Nanobody variants against a SpoVT-AbrB domain-containing protein

The target was a SpoVT-AbrB domain-containing protein from Thermoprotei, possibly one domain of it. All structures and binding outcomes here were computer predictions, not measurements.

Target sequence: MMKELRLKVKVDSKGRVTIPQHIRESLSIGTGTYFEMMVDFENKQIVLKPLIKGRSEGIVLDVVVKANTAKDLYEIMNTCIEGGYDIISFNCIHGEAYECTLSVYAIDEEQASKLRRLLHNYLRI

Starting nanobody: QVQLQESGGGLVQAGGSLRLSCAASGTIDGLYFDGWYRQAPGKQREWVAGIFGASMQMYADFVKGRFTISRDNAKNTVFLQMNSLKPEDTAVYYCNRKSLRGRGRHNPWGKGTQVTVSS

The site comprised a target helix from Ala70 to Gly83, the following loop, and strand residues including Asp86, Ile87, Phe90 and Tyr98. Numbering runs sequentially along each chain, and residues not marked as the target's belong to the nanobody.

1. The first step was p.Gly30Ser/p.Gly102Arg/p.Arg103Ala. Gly30 in CDR1 had no steady contact; in CDR3, Gly102 hydrogen-bonded through its backbone to target Asp86, and Arg103 touched target Gly84. Predicted binding was about the same, so the starting design remained the current lead. Ser30 hydrogen-bonded to target Met37, but both CDR3 positions lost their hold and framework Tyr37 left target Tyr74, perhaps cancelling that gain.

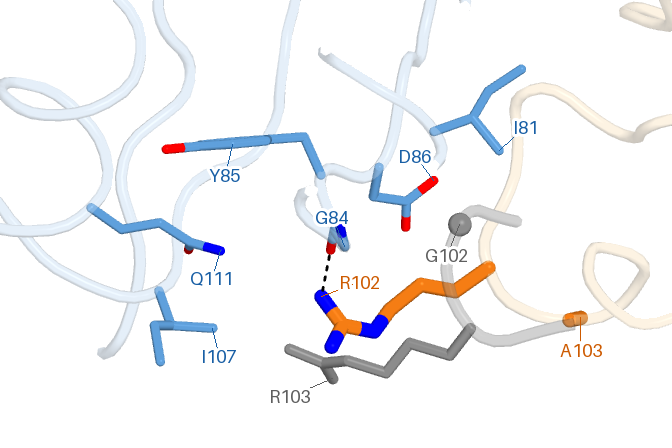
Changes p.Gly102Arg/p.Arg103Ala near target Gly84, Tyr85 and Asp86, with old side chains gray, new ones orange and target residues blue. Here and below, any dashes link polar atoms that lie close in one sampled model; the description keeps to bonds found in a majority of the models.

2. In p.Phe52Ile/p.Arg101Ser/p.Arg103Leu, CDR2's Phe52 had rested on target Met77 and Phe90, and the arginines on target Asp86 and Gly84. Expected affinity hardly moved, and the lead stayed. Ile52 kept only target Phe90, and the other two sites lost most contact. Leu100 now reached target Met77, possibly compensating.

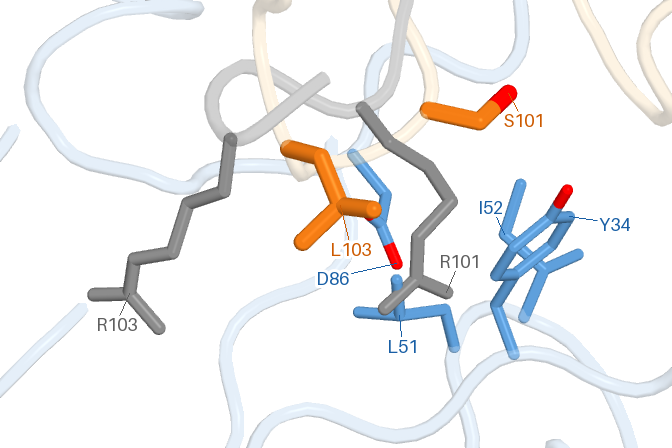
Changes p.Arg101Ser/p.Arg103Leu, superposed, with target Leu51, Ile52 and Asp86.

3. The pair p.Asp29Asn/p.Gly102Arg altered Asp29, which had no steady partner, and the glycine bonded to target Asp86. It was predicted to strengthen binding and became the current lead. Arg102 kept the backbone bond and lay against target Asp86, while Arg101 gained a salt bridge to it. A more positive loop plausibly suited this acidic residue, though Arg102 had brought no gain with its step 1 partners.

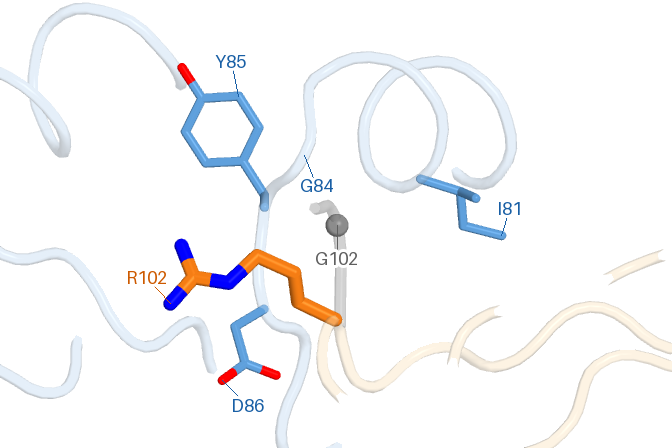
Change p.Gly102Arg beside target Ile81, Gly84, Tyr85 and Asp86.

4. Next came p.Gly26Glu/p.Ile28Arg/p.Leu100Asp. Gly26 was free of steady contact and Ile28 grazed target Val39, while Leu100 nestled among target Ile81, Ile87 and Phe90, pairing backbones with Ile87. Predicted binding was weaker, and the variant was dropped. No reliable pose emerged; a carboxylate probably fitted that hydrophobic patch poorly.

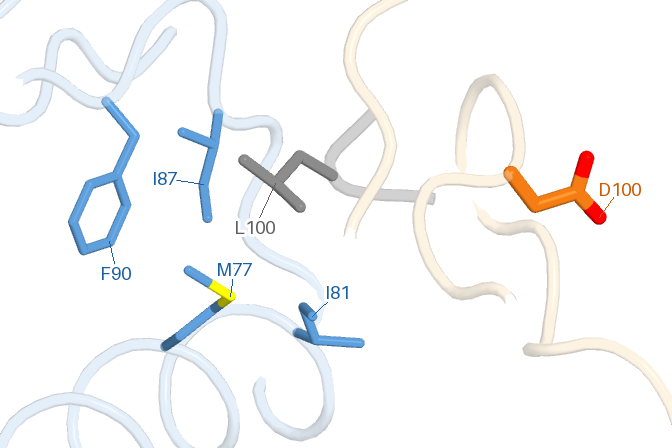
Change p.Leu100Asp, superposed, with target Met77, Ile81, Ile87 and Phe90.

5. With p.Met58Tyr/p.Leu100Ile/p.Arg102Thr, the step replaced CDR2's Met58, lying on target Ala70, Leu73 and Met77, plus that same leucine and the arginine on target Asp86. It was expected to reduce affinity sharply and was discarded. The complex could not be modelled with confidence. A rigid ring or β-branching may have spoiled close fits.

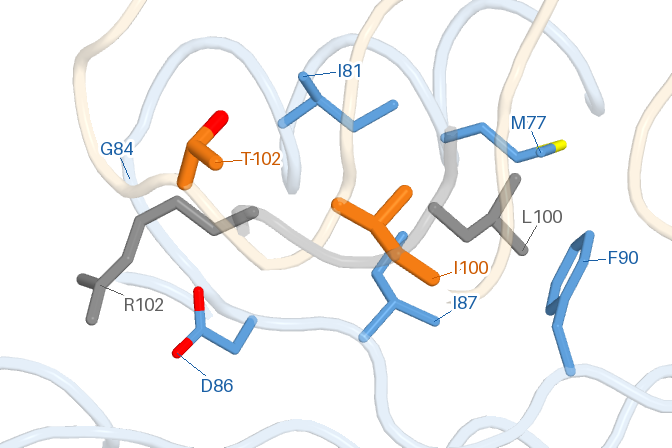
Changes p.Leu100Ile/p.Arg102Thr near target Ile81, Asp86, Ile87 and Phe90.

6. Before p.Tyr32Arg/p.Tyr59Phe/p.Arg105Tyr, Tyr32 brushed target Phe41 and Tyr59 brushed target Ala70 and Lys71. Arg105 hydrogen-bonded to the backbone of target Ile81 and Tyr85. The changes were predicted to weaken binding and were not kept. Tyr105 made no steady contact, and Arg101 lost its salt bridge. Arginine's several hydrogen-bond donors had probably helped secure CDR3 at the helix end.

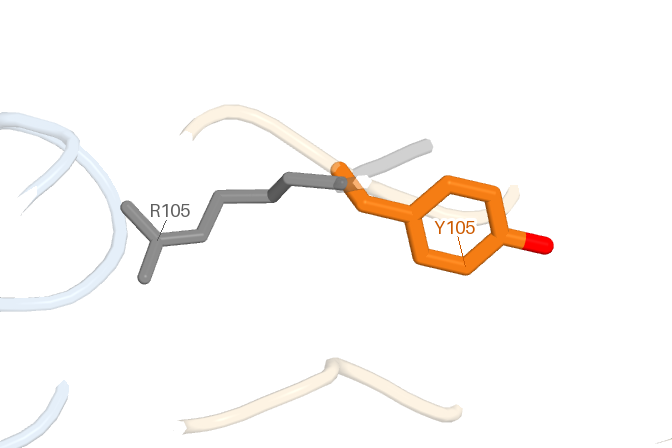
Change p.Arg105Tyr, superposed, with no target residue near enough to draw.

7. The set p.Gly26Tyr/p.Met58Tyr/p.Arg102His covered the unengaged Gly26, the methionine on the target helix and the arginine on target Asp86. Predicted binding was much weaker, leaving the lead in place. The pose was uncertain. Tyr58, shared with step 5, was a suspect, since a ring cannot flex along a helix as methionine can.

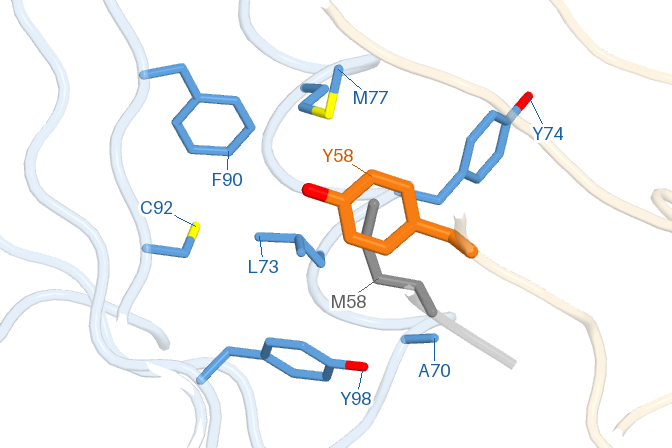
Change p.Met58Tyr among target Ala70, Leu73, Tyr74 and Met77.

8. In CDR3, p.Leu100Tyr/p.Arg102Lys/p.Arg105Lys exchanged the leucine in the hydrophobic patch and the arginines contacting target Asp86, Ile81 and Tyr85. This was predicted to diminish binding and was set aside. No dependable pose was found. The lysines preserved charge, so shape or hydrogen bonding seemed likelier causes.

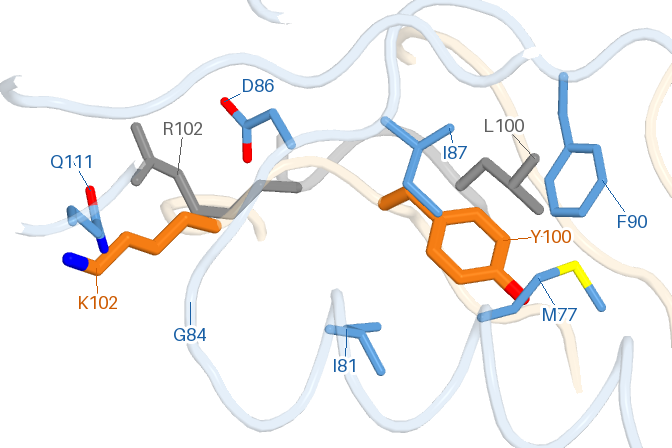
Changes p.Leu100Tyr/p.Arg102Lys near target Ile81, Asp86, Ile87 and Phe90.

9. CDR1 received p.Ile28Trp/p.Leu31Tyr/p.Phe33Glu. Ile28 and Leu31 had only skimmed target Val39 and the Ile87–Ser89 strand, respectively, whereas Phe33 sat against target Tyr74 and Met77. Predicted binding was far weaker, and the lead stood. The variant had no trustworthy pose, perhaps because Glu33 put charge against a nonpolar face.

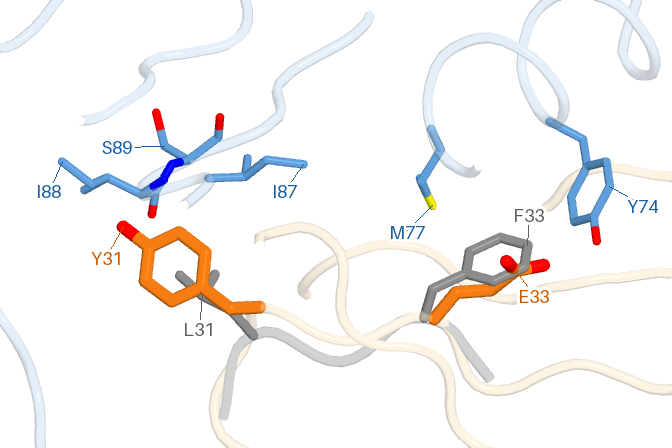
Changes p.Leu31Tyr/p.Phe33Glu, superposed, with target Tyr74, Met77 and Ile88.

10. The pair p.Thr27Asn/p.Leu100Tyr involved a threonine without steady contact and the leucine on target Ile81, Ile87 and Phe90. It was expected to reduce affinity and was dropped. As in step 8, placement was uncertain, suggesting that tyrosine was too large or polar for this patch.

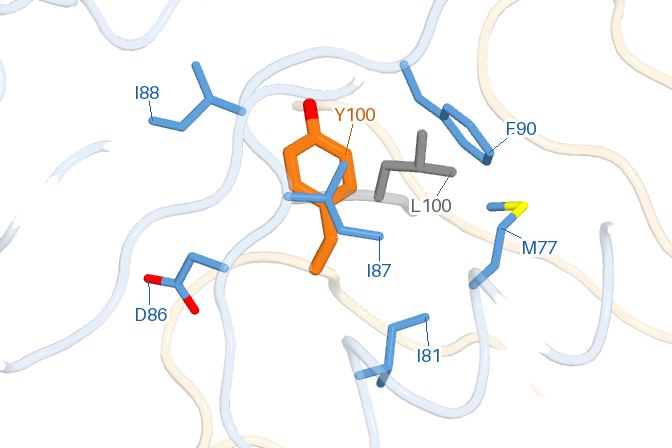
Change p.Leu100Tyr beside target Met77, Ile81, Ile87 and Phe90.

11. Both residues replaced in p.Asn29Ser/p.Asp34Met lay in CDR1 without steady target contact. The step was expected to enhance affinity and gave the new lead. Neither replacement engaged the target, so contacts did not explain the gain. Removing a charge next to Phe33 may have helped indirectly.

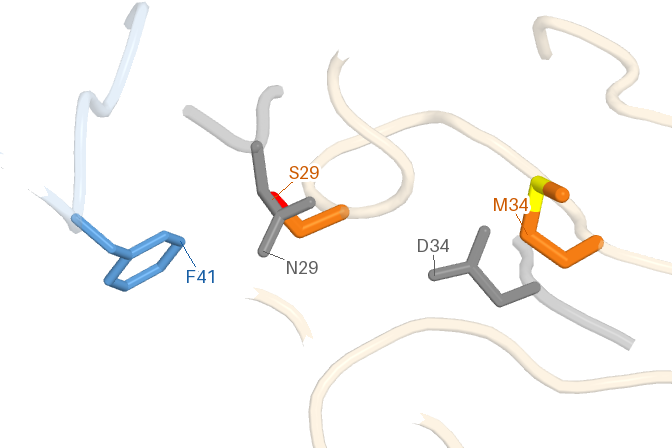
Changes p.Asn29Ser/p.Asp34Met with target Phe41.

12. Ahead of p.Phe33Leu/p.Met56Leu/p.Tyr59His, Phe33 touched target Tyr74 and Met77, CDR2's Met56 touched target Cys92 and Tyr98, and Tyr59 grazed target Lys71. Predicted binding was stronger, and all three were carried forward. Leu33 added target Ile81, Leu56 met target Leu73 and Tyr98, and His59 stayed marginal. Lys98 also regained a hydrogen bond to target Asn78. The compact leucines may have seated better against the helix.

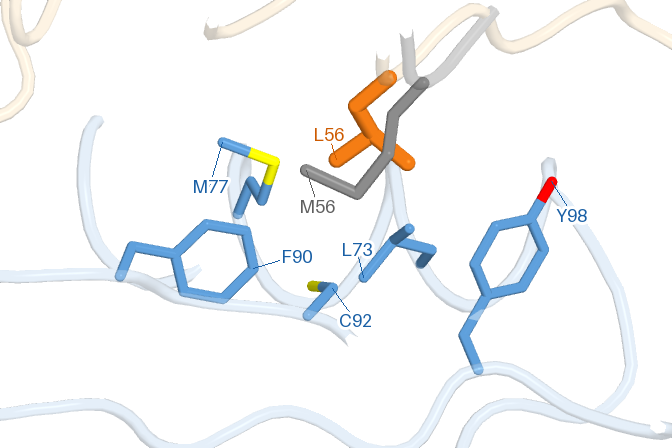
Change p.Met56Leu among target Leu73, Phe90, Cys92 and Tyr98.

13. In p.Leu31Lys/p.Tyr32Asn/p.Met34Val, only Leu31 had a steady partner, target Ile88. The combination was predicted to boost binding and became the current lead. The new residues made little contact, but the pose shifted: Leu33 reached target Asn78, Phe52 reached target Ile81 and framework Trp47 met target Ala70, while Leu100 left target Met77 and Ile81. The benefit probably came from this reseating.

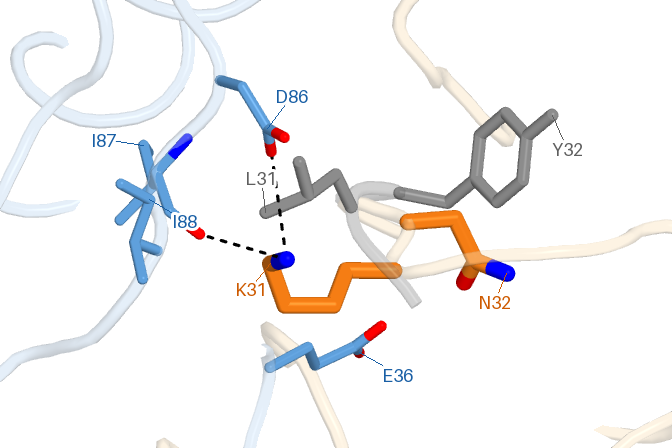
Changes p.Leu31Lys/p.Tyr32Asn, superposed, with target Asp86, Ile87 and Ile88.

14. Then came p.Leu33Ile/p.Val34Pro/p.Phe52Asp. Leu33 spanned target Tyr74, Met77, Asn78 and Ile81; Val34 skimmed target Tyr74; Phe52 covered target Met77, Ile81, Ile87 and Phe90. Predicted binding was much weaker, and the lead was retained. In a shifted pose, Ile33 and Asp52 each packed only against target Met77, though Ile33 gained a backbone bond to target Tyr74. Lys98 lost its salt bridge to target Glu82. Shrinking the hydrophobic core was the likely cost.

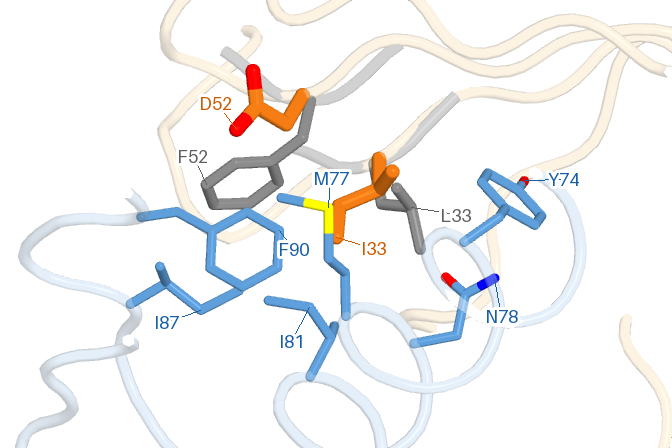
Changes p.Leu33Ile/p.Phe52Asp near target Tyr74, Met77, Ile81 and Phe90.

15. For p.Gly35Gln/p.Met58His, Gly35 had lain just within reach of target Tyr74, and Met58 on target Ala70, Leu73 and Tyr74. The pair was predicted to diminish binding greatly and was discarded. No convincing pose resulted. Glutamine may have crowded target Tyr74, and histidine, like tyrosine earlier, put a polar ring at position 58.

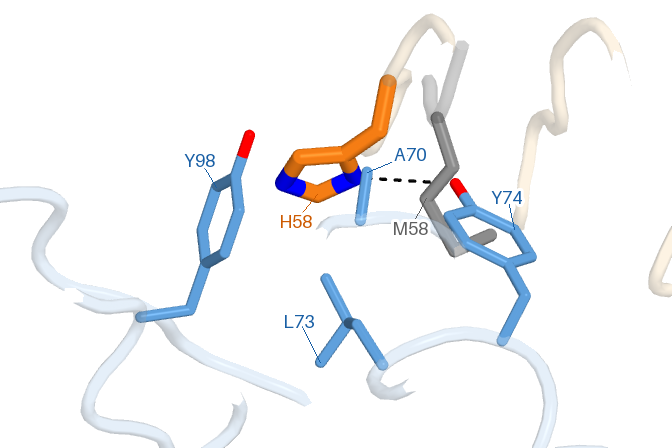
Change p.Met58His beside target Ala70, Leu73, Tyr74 and Tyr98.

16. Two serines changed in p.Ser55Tyr/p.Ser99Asn: Ser55 had no steady partner, and Ser99 brushed target Ile81. This was expected to reduce affinity and was not kept. Neither gained contacts, but Leu100 slid from target Gly84 and Asp86 toward Ile81, and Arg103 lost its bond to target Glu82's backbone. Asn99 may have distorted CDR3.

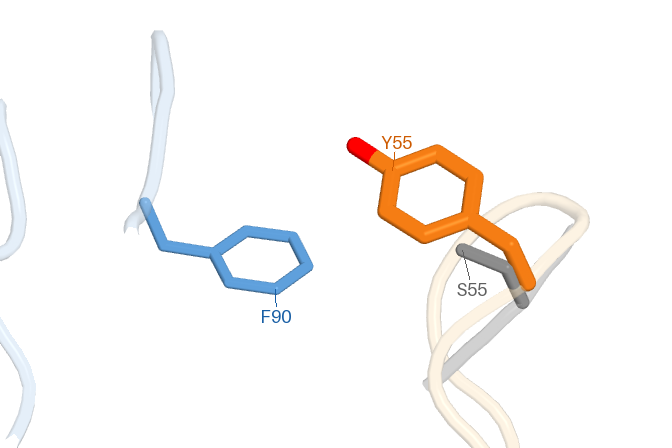
Change p.Ser55Tyr with target Phe90.

17. The changes p.Leu33Arg/p.Leu100Ile replaced the leucines on the target helix and on target Gly84, Tyr85 and Asp86. They were predicted to weaken binding severely, so the lead stayed. The pose was unreliable. Arginine probably suited the largely nonpolar helix face badly, and Ile100 had also featured in step 5.

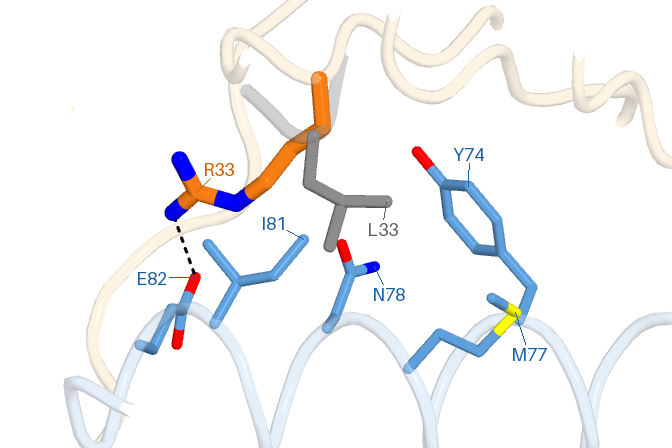
Change p.Leu33Arg facing target Tyr74, Met77, Asn78, Ile81 and Glu82.

18. In p.Leu33Trp/p.Gly35Ile/p.Arg103Met, Leu33 had packed along the target helix, Gly35 had grazed target Tyr74, and Arg103 had bonded to target Glu82's backbone. Predicted binding was far weaker, and the variant was dropped. No credible pose was obtained. Added bulk likely crowded the helix, and methionine could not supply arginine's side-chain hydrogen bonds.

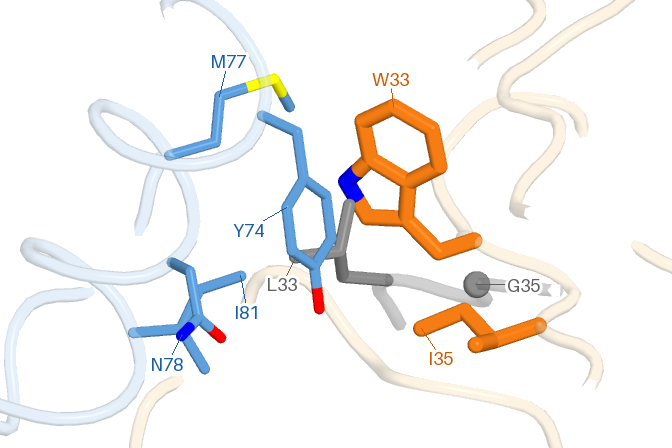
Changes p.Leu33Trp/p.Gly35Ile near target Tyr74, Met77, Asn78 and Ile81.

The best design was the lead from step 13, which built on steps 3, 11 and 12. Its interface was confidently modelled, and its predicted binding was far stronger than the start's.

Final nanobody: QVQLQESGGGLVQAGGSLRLSCAASGTISGKNLVGWYRQAPGKQREWVAGIFGASLQMHADFVKGRFTISRDNAKNTVFLQMNSLKPEDTAVYYCNRKSLRRRGRHNPWGKGTQVTVSS

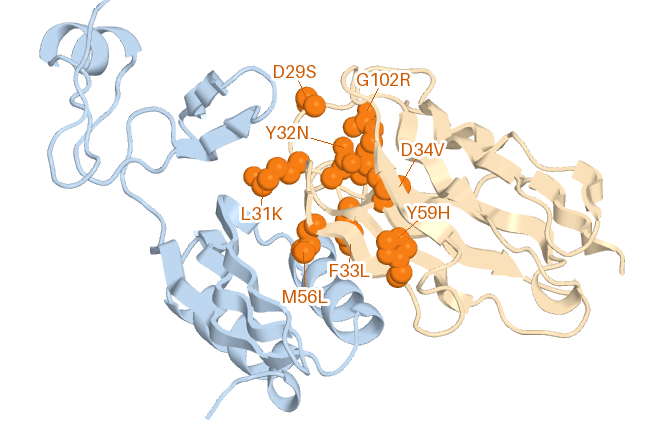
The final complex, with the target pale blue, the binder pale orange and side chains differing from the start as orange spheres.

Because changes always came in groups, single-position preferences remained inferences. The predictions favored hydrophobic cover for target Ala70, Leu73, Tyr74, Met77, Ile81 and Phe90: leucine at binder positions 33 and 56, flexible methionine at 58, and phenylalanine at 52, where isoleucine had been tolerated early on. Framework Tyr37 and Trp47 flanked target Tyr74, and Gly35 probably left it room. In CDR3, they favored leucine at 100 beside the target's loop and basic residues toward its acidic edge, with Lys98 pairing with target Asn78 and Glu82, and Arg103 and Gly104 bonding to that glutamate. Arginines at 102 and 105 also stayed in the best design. The predictions argued against charge, tryptophan or β-branching at 33, aspartate at 52, polar rings at 58, bulk at 35, and aspartate, isoleucine or tyrosine at 100.